A nanobody against an E2 ubiquitin-conjugating enzyme

The starting design is a 113-residue nanobody that sits against a helical stretch of its target, a eukaryotic E2 ubiquitin-conjugating enzyme, and the loops beside that stretch. All structures and outcomes described here are computed predictions, and none has been checked by experiment.

Target sequence: MATKRLRKEYVALQRNPVENIRAAPLENNILEWHYVITGTEGTPYEGGFYHGKLKFPPEYPMKPPSVIMCTPNGRFDINRRICLSMSDFHPETWNPLWAVGSILTGLYSFMLENKLTTGGVVTTEDAKRAYATASLEYNCKDKNFRVLFADLVRMQREKEKASAAPKEPVVIVID

Starting nanobody sequence: QVQLQESGGGLVQPGGSLRLSCAASGTIGDIDVMGWYRQAPGKERELVASIIFSDRTNYAESVEGRFTISRDNVKNTLYLQMNSLKPEDTAMYYCRDLDSGSWGQGTQVTVSS

Backbone model:
Amino acid sequence: MATKRLRKEYVALQRNPVENIRAAPLENNILEWHYVITGTEGTPYEGGFYHGKLKFPPEYPMKPPSVIMCTPNGRFDINRRICLSMSDFHPETWNPLWAVGSILTGLYSFMLENKLTTGGVVTTEDAKRAYATASLEYNCKDKNFRVLFADLVRMQREKEKASAAPKEPVVIVID
Amino acid sequence: QVQLQESGGGLVQPGGSLRLSCAASGTIGDIDVMGWYRQAPGKERELVASIIFSDRTNYAESVEGRFTISRDNVKNTLYLQMNSLKPEDTAMYYCRDLDSGSWGQGTQVTVSS
């Protein structure tokens, strides 16, 4: 049940991508997905890449997944379950018709709010901006992130090569 | 709550250097993000440098290449090394735990001939 549903959801997500959201299952475990949410302009999360996990029960879609954030972000504790209406904390509000795209859209919408929940933290906006700038580099240390999001790893490696290039003699940018 | 106390401010000539210190009452290593802010007369406080964990640093454009933020988790101390100081760097400098939002009391830096 869960495997067939999740393979269909993966194909649907590839055909109809959700803005700022990517997700893929582990090759050897269809019940564990990894996601990346990109922070939108005008928010403290701008420029950030937020990696996390969805862990699906065998009873999916009749039971909701657990939702976990892995990237330090200033909004959620890392590596702990997040309490959402679309997560395993709230089976009473779960709708079996919701899909991975809906769950992750809901997660990001909740991230942008300031409401407290189990698995959340309170930090300053400057902390969130600092976390955003460090996020992609942090994610590249994770093996599953490197396997599933190789293009993002290449993006980070290219930035690192540019930063390591020998400095030109005093460059004065006249703009 | 972590209590923060800055020191190392003073009067210095243009081109000079100062090193600011921020002592924490608790273990600084339990704080993921710390920063230095400054407030010049008549201006808003601004973030000049931040350090995430013990290794990722960010700087305001106005201080890039001249200032270096660092932390020593054994001594529970955050540092700001300020080189090539300019009169426009004159301000009250504040240490902050960016996670909790706690501030230090500030230390004055004055760059004047």

Residues are numbered sequentially along each chain, without an antibody numbering scheme. The nanobody's three binding loops all reach the target's Tyr131. From CDR1, Asp32 hydrogen-bonds to it, and both Asp32 and Val33 rest against it. From CDR2, Ile52 covers the target's Ala130 and Tyr131, Phe53 meets Pro72 and Tyr138, Arg56 reaches across Ala134 to Glu137, and Asn58 hydrogen-bonds to Thr133. From CDR3, Leu98 lies along the target's Thr124, Asp126 and Ala127, while Asp99 hydrogen-bonds to Tyr131. Framework Tyr37 adds a hydrogen bond to the target's Asp126.

Each candidate makes its substitutions in the current lead, initially this design, and is compared with it.

1. Asp99Glu comes out behind in the prediction. The CDR3 glutamate keeps the charge of aspartate and still hydrogen-bonds to the target's Tyr131, but the nanobody shifts on the surface. A plausible reading is that the longer side chain can only keep this bond by moving its surroundings.

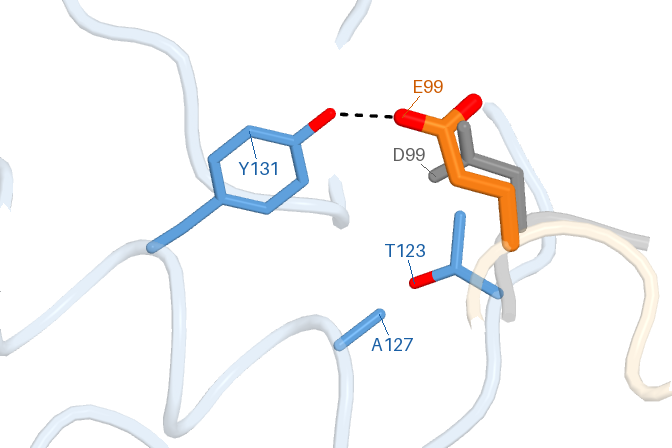
Asp99Glu beside target Thr123, Ala127 and Tyr131, with the old side chain gray, the new one orange and the target's residues blue. Only one of the repeated predictions is pictured each time, with dashes for its possible hydrogen bonds; only those that persist from model to model count as bonds in the text.

2. With Asn58Tyr + Asp99Phe, the nanobody is predicted to bind more weakly. Position 58 gives up its hydrogen bond to the target's Thr133 and finds no lasting replacement. Phe99 leans on the target's Val121 and Thr123, but its side chain cannot hydrogen-bond to Tyr131. The new nonpolar contact apparently fails to repay the polar losses, though either substitution could be responsible.

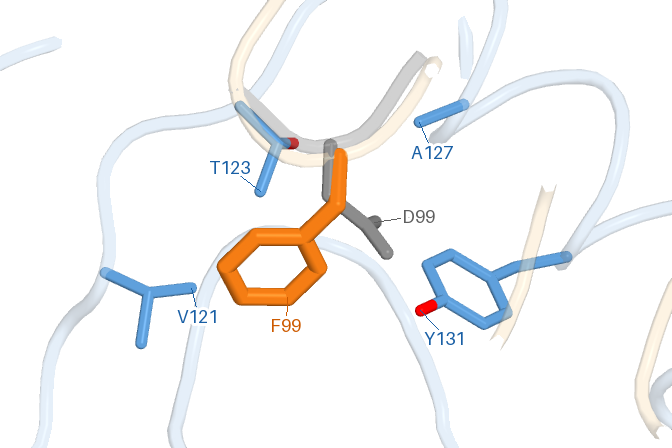
Asp99Phe with target Val121, Thr123, Ala127 and Tyr131.

3. Arg56Lys leaves the prediction about level and is not kept. Arginine hydrogen-bonds to the backbone of the target's Thr133, lies over Ala134 and forms a salt bridge with Glu137. Lysine retains only the Ala134 contact, and the nanobody's Ile52 also loses touch with Ala130. Since so much disappears at little cost, arginine's exposed polar contacts may contribute little.

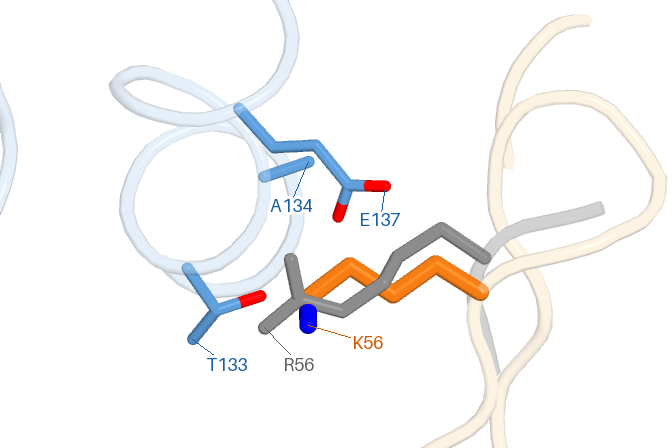
Arg56Lys with target Thr133, Ala134 and Glu137.

4. Ile52Asn falls far behind in the prediction. Isoleucine lies against the target's Ala130 and Tyr131, whereas the asparagine variant cannot be placed reliably on the target at all. Asparagine is similar in size but polar, so a likely problem is an amide, which needs hydrogen-bond partners, facing a largely nonpolar patch.

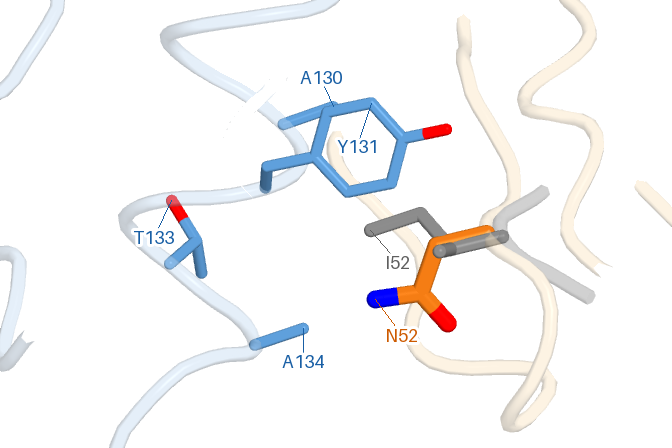
Ile52Asn with target Ala130, Tyr131, Thr133 and Ala134.

5. Val33Leu + Ile52Leu is predicted to bind much more weakly. Both original residues touch the target's Tyr131, and with leucines in their place no dependable binding arrangement emerges. Both positions remain hydrophobic, which points to shape: position 33 gains a carbon and the branch at position 52 moves outward. This pair alone cannot show which change matters.

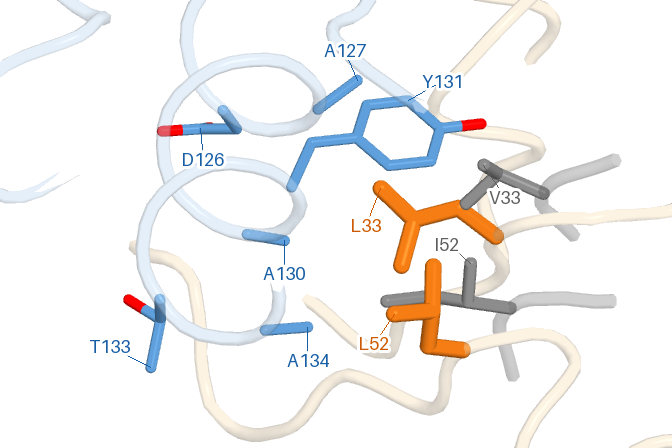
Val33Leu + Ile52Leu with target Asp126, Ala127, Ala130, Tyr131, Thr133 and Ala134.

6. Arg56Tyr comes out ahead in the prediction and becomes the current lead. Arginine's salt bridge and backbone hydrogen bond give way to a ring that spreads over the target's Ala134, Glu137, Tyr138 and Lys141, with a hydrogen bond to Lys141. The nanobody's Asp99 also gains contact with Thr123. The broad, fairly rigid ring probably suits this helix face, where even charged residues offer hydrocarbon stems to rest on.

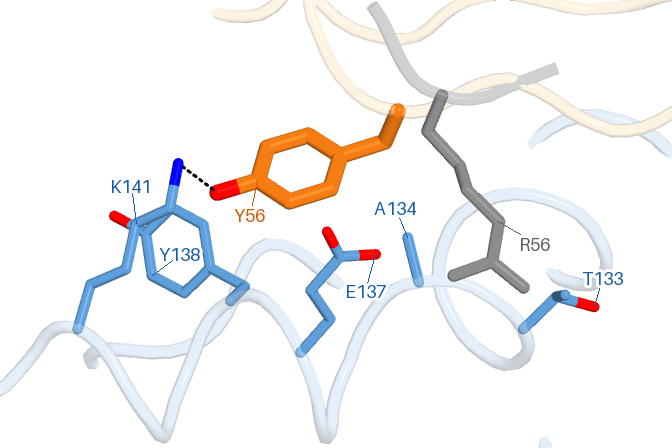
Arg56Tyr with target Thr133, Ala134, Glu137, Tyr138 and Lys141.

7. For Ile52Lys + Tyr56Trp, predicted binding is far weaker. The current lead's contacts from Ile52 to the target's Ala130 and Tyr131, and from Tyr56 along the helix, have no counterpart to inspect because the variant's placement is uncertain. A charge on the nonpolar patch is a reasonable suspect, but the bulkier tryptophan could also interfere.

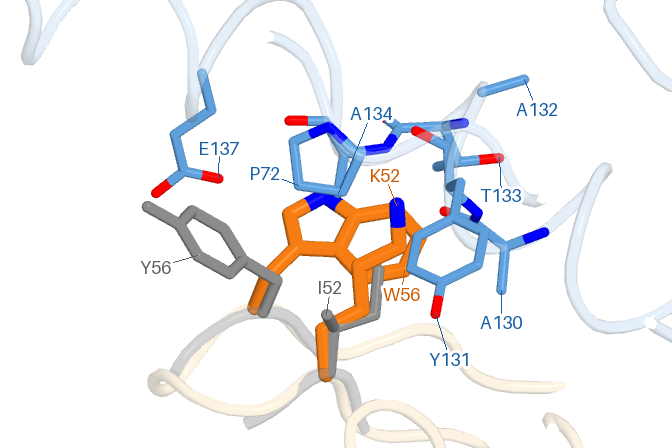
Ile52Lys + Tyr56Trp laid onto the earlier design's pose, with target Pro72 and Ala130 through Ala134, plus Glu137.

8. Tyr56Gln + Asn58Leu comes out far behind in the prediction. Glutamine touches only the target's Ala134, giving up tyrosine's reach to Glu137, Tyr138 and Lys141. Leu58 sits against Thr133, which Asn58 only grazes in the current lead. The lost ring coverage is the more visible cost, although the leucine may contribute.

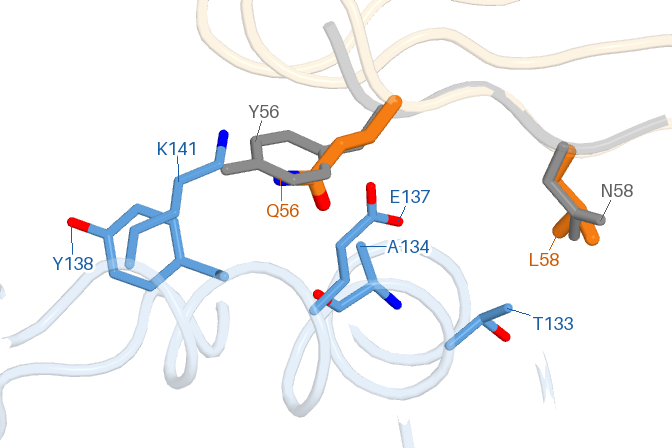
Tyr56Gln + Asn58Leu with target Thr133, Ala134, Glu137, Tyr138 and Lys141.

9. The prediction puts Tyr56Gln + Leu98Met behind the current lead. Gln56 again covers only the target's Ala134, this time also hydrogen-bonding to its backbone, and the nanobody's Asp55 picks up a salt bridge with Lys141. Met98 preserves leucine's contacts with Thr124, Asp126 and Ala127. The added polar interactions do not seem to make up for the missing ring.

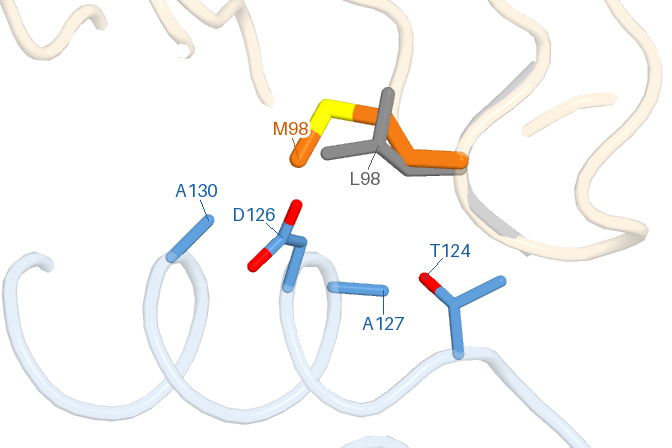
Leu98Met with target Thr124, Asp126, Ala127 and Ala130.

10. Leu98Met alone is predicted to bind more tightly, and it joins Tyr56 in the current lead. Both residues use their backbone to hydrogen-bond with the target's Thr124, and both lie against Asp126 and Ala127, so the contacts do not explain the gain. Flexible, unbranched methionine may simply fit better. The result also points to Gln56 as the liability in candidate 9.

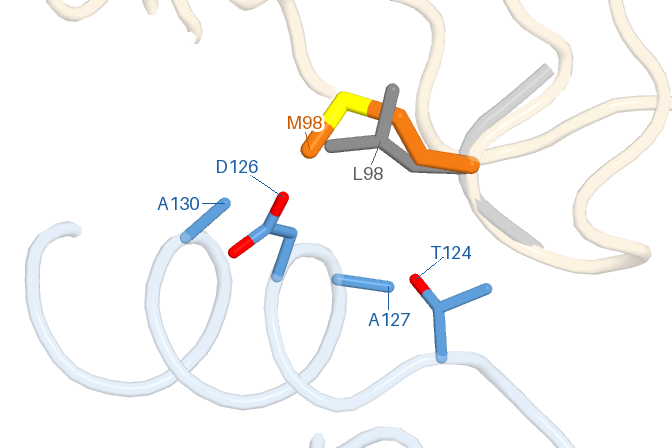
Leu98Met with target Thr124, Asp126, Ala127 and Ala130.

11. Tyr56Lys is predicted to bind more weakly. Lysine keeps the contact with the target's Ala134 and forms a salt bridge with Glu137, but it loses Tyr138 and Lys141, and the nanobody shifts. This agrees with candidates 3 and 6: pairing a positive charge with Glu137 appears to be worth less than the fit of a ring.

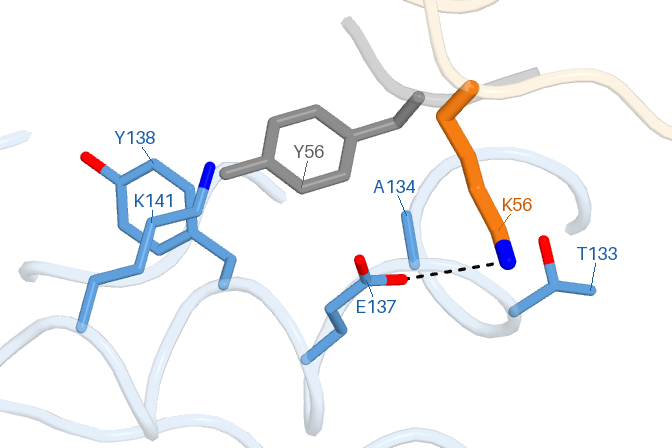
Tyr56Lys with target Thr133, Ala134, Glu137, Tyr138 and Lys141.

12. Arg96Ser makes little difference to the prediction and is not adopted. In the current lead, this CDR3 arginine touches the target's Thr124 and forms a salt bridge with Asp126. Serine keeps no steady hold on either, and Met98 loses its backbone-to-backbone hydrogen bond with Thr124. These interactions seem dispensable here, perhaps because pairing charges also costs them favorable contact with water.

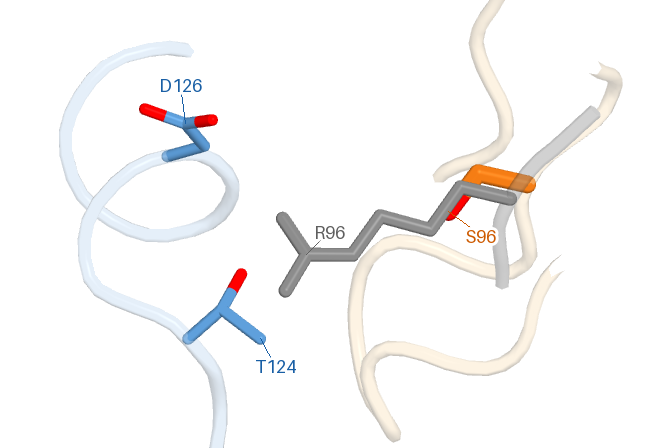
Arg96Ser with target Thr124 and Asp126.

13. With Ile52Ser, the design drops far behind in the prediction. Isoleucine's contact with the target's Ala130 and Tyr131 gives way to a complex with no trustworthy arrangement. Serine is small and polar and probably leaves that patch uncovered. Together with Ile52Asn, this isolates position 52 as one that appears to need a substantial nonpolar side chain.

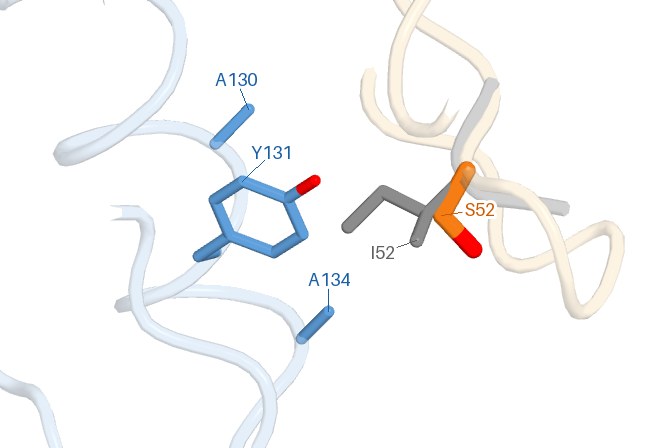
Ile52Ser with target Ala130, Tyr131 and Ala134.

14. Val33Ala + Ser100Leu comes out roughly even in the prediction, so the current lead stays. Alanine still reaches the target's Tyr131, and Leu100 in CDR3 only brushes Thr124, as serine does. Met98 again loses its backbone-to-backbone bond with Thr124. Unless the effects cancel, position 33 tolerates a smaller residue and position 100 is too peripheral to matter much.

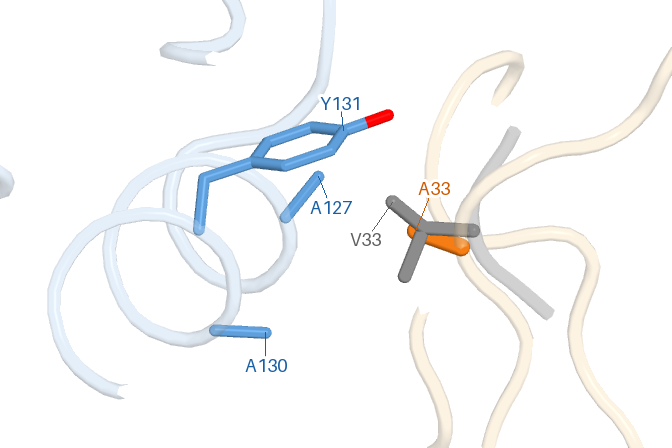
Val33Ala with target Ala127, Ala130 and Tyr131.

15. Ile52Leu + Tyr56His is predicted to bind more tightly and becomes the current lead, retaining Met98. Leucine covers the target's Ala130 and Tyr131 as isoleucine does. Histidine stays over Ala134 and trades the reach to Tyr138 and Lys141 for hydrogen bonds to Thr133 and Glu137, which its ring nitrogens are well suited to make. In CDR1, Ile31 newly meets the target's Pro72, Ile78 and Tyr131. Neither substitution can take the credit alone. Leu52 is evidently acceptable here, so candidate 5 may have suffered from Leu33 or from the neighboring leucines together.

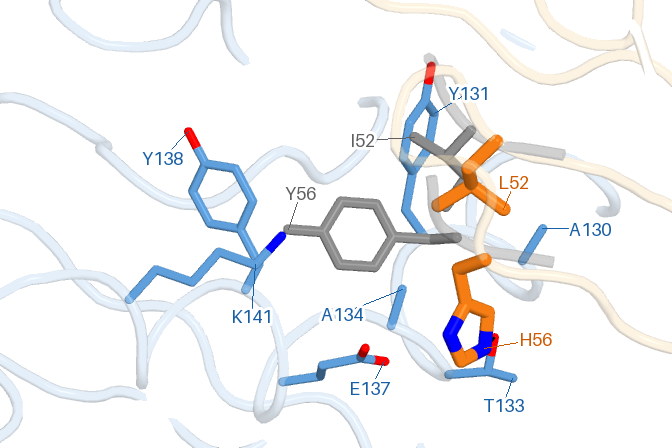
Ile52Leu + Tyr56His with target Ala130, Tyr131, Thr133, Ala134, Glu137, Tyr138 and Lys141.

16. Met98Leu comes out behind in the prediction. The local contacts with the target's Thr124, Asp126 and Ala127 persist, but the nanobody's Ile31 loses Pro72, Ile78 and Tyr131. Methionine is thus favored over leucine in two backgrounds. Here it may help seat the nanobody so that CDR1 can reach its hydrophobic patch.

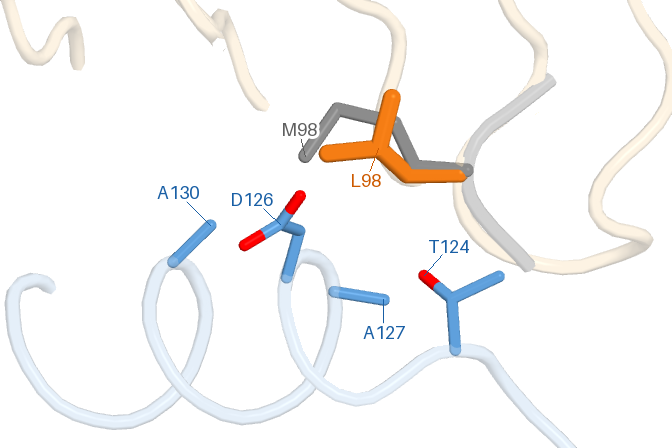
Met98Leu with target Thr124, Asp126, Ala127 and Ala130.

17. Arg96Phe is predicted to bind far more weakly. Arginine touches the target's Thr124 and pairs with Asp126, while the phenylalanine variant has no reliably modelled position on the target. Since serine is tolerated in candidate 12, losing the salt bridge is unlikely to be the whole cause. A rigid, nonpolar ring may crowd this spot or shield Asp126 from water.

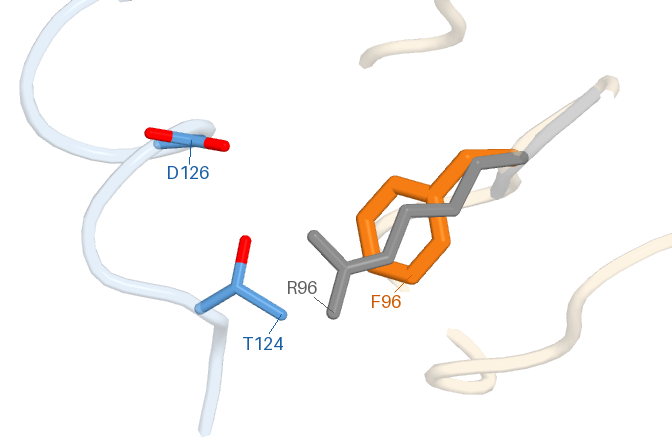
Arg96Phe laid onto the earlier design's pose, with target Thr124 and Asp126.

18. Asp32Asn leaves the prediction essentially unchanged and is not kept. In the current lead, Asp32 makes only glancing contact with the target's Tyr131, while Asn32 hydrogen-bonds to it through the nanobody's backbone. Such a bond needs no particular side chain, and the charge at this CDR1 position appears to matter little.

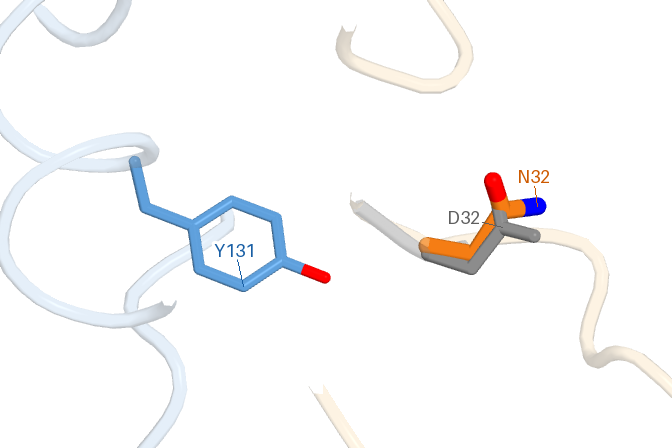
Asp32Asn with target Tyr131.

The best design overall is candidate 15, which differs from the start by Ile52Leu + Arg56His + Leu98Met. It comes out far ahead of the starting design in the prediction, and its interface is modelled with confidence.

Final nanobody sequence: QVQLQESGGGLVQPGGSLRLSCAASGTIGDIDVMGWYRQAPGKERELVASILFSDHTNYAESVEGRFTISRDNVKNTLYLQMNSLKPEDTAMYYCRDMDSGSWGQGTQVTVSS

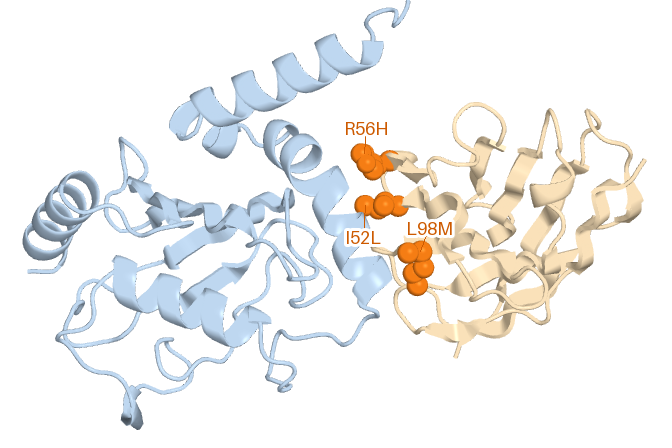
The whole final complex, with the target pale blue, the nanobody pale orange and the side chains that differ from the start as orange spheres.

For this target, the predictions favor a nonpolar cover around its Ala130 and Tyr131. The nanobody's position 52 is central to that cover and needs a branched hydrophobic residue, isoleucine or leucine, while position 33 does best kept small, as valine or alanine. Ile31 and Phe53 extend the cover toward the target's Pro72, Ile78 and Tyr138, although neither is varied here.

At the nanobody's position 56, over the target's Ala134 and Glu137, the predictions favor a ring that can hydrogen-bond: tyrosine, or histidine alongside Leu52. In CDR3 they favor methionine at 98, against the target's Asp126 and Ala127, and a short aspartate at 99 to meet Tyr131. The best design also keeps Tyr37 and Arg96 facing the target's Asp126 and Asn58 facing Thr133, though the Arg96 salt bridge appears optional.

The predictions argue against polar residues at 52, leucines at both 33 and 52, flexible lysine or glutamine in place of the ring at 56, phenylalanine at 96 and a longer acid at 99. Across this site, they tend to reward a close fit of shape more than an added pair of charges.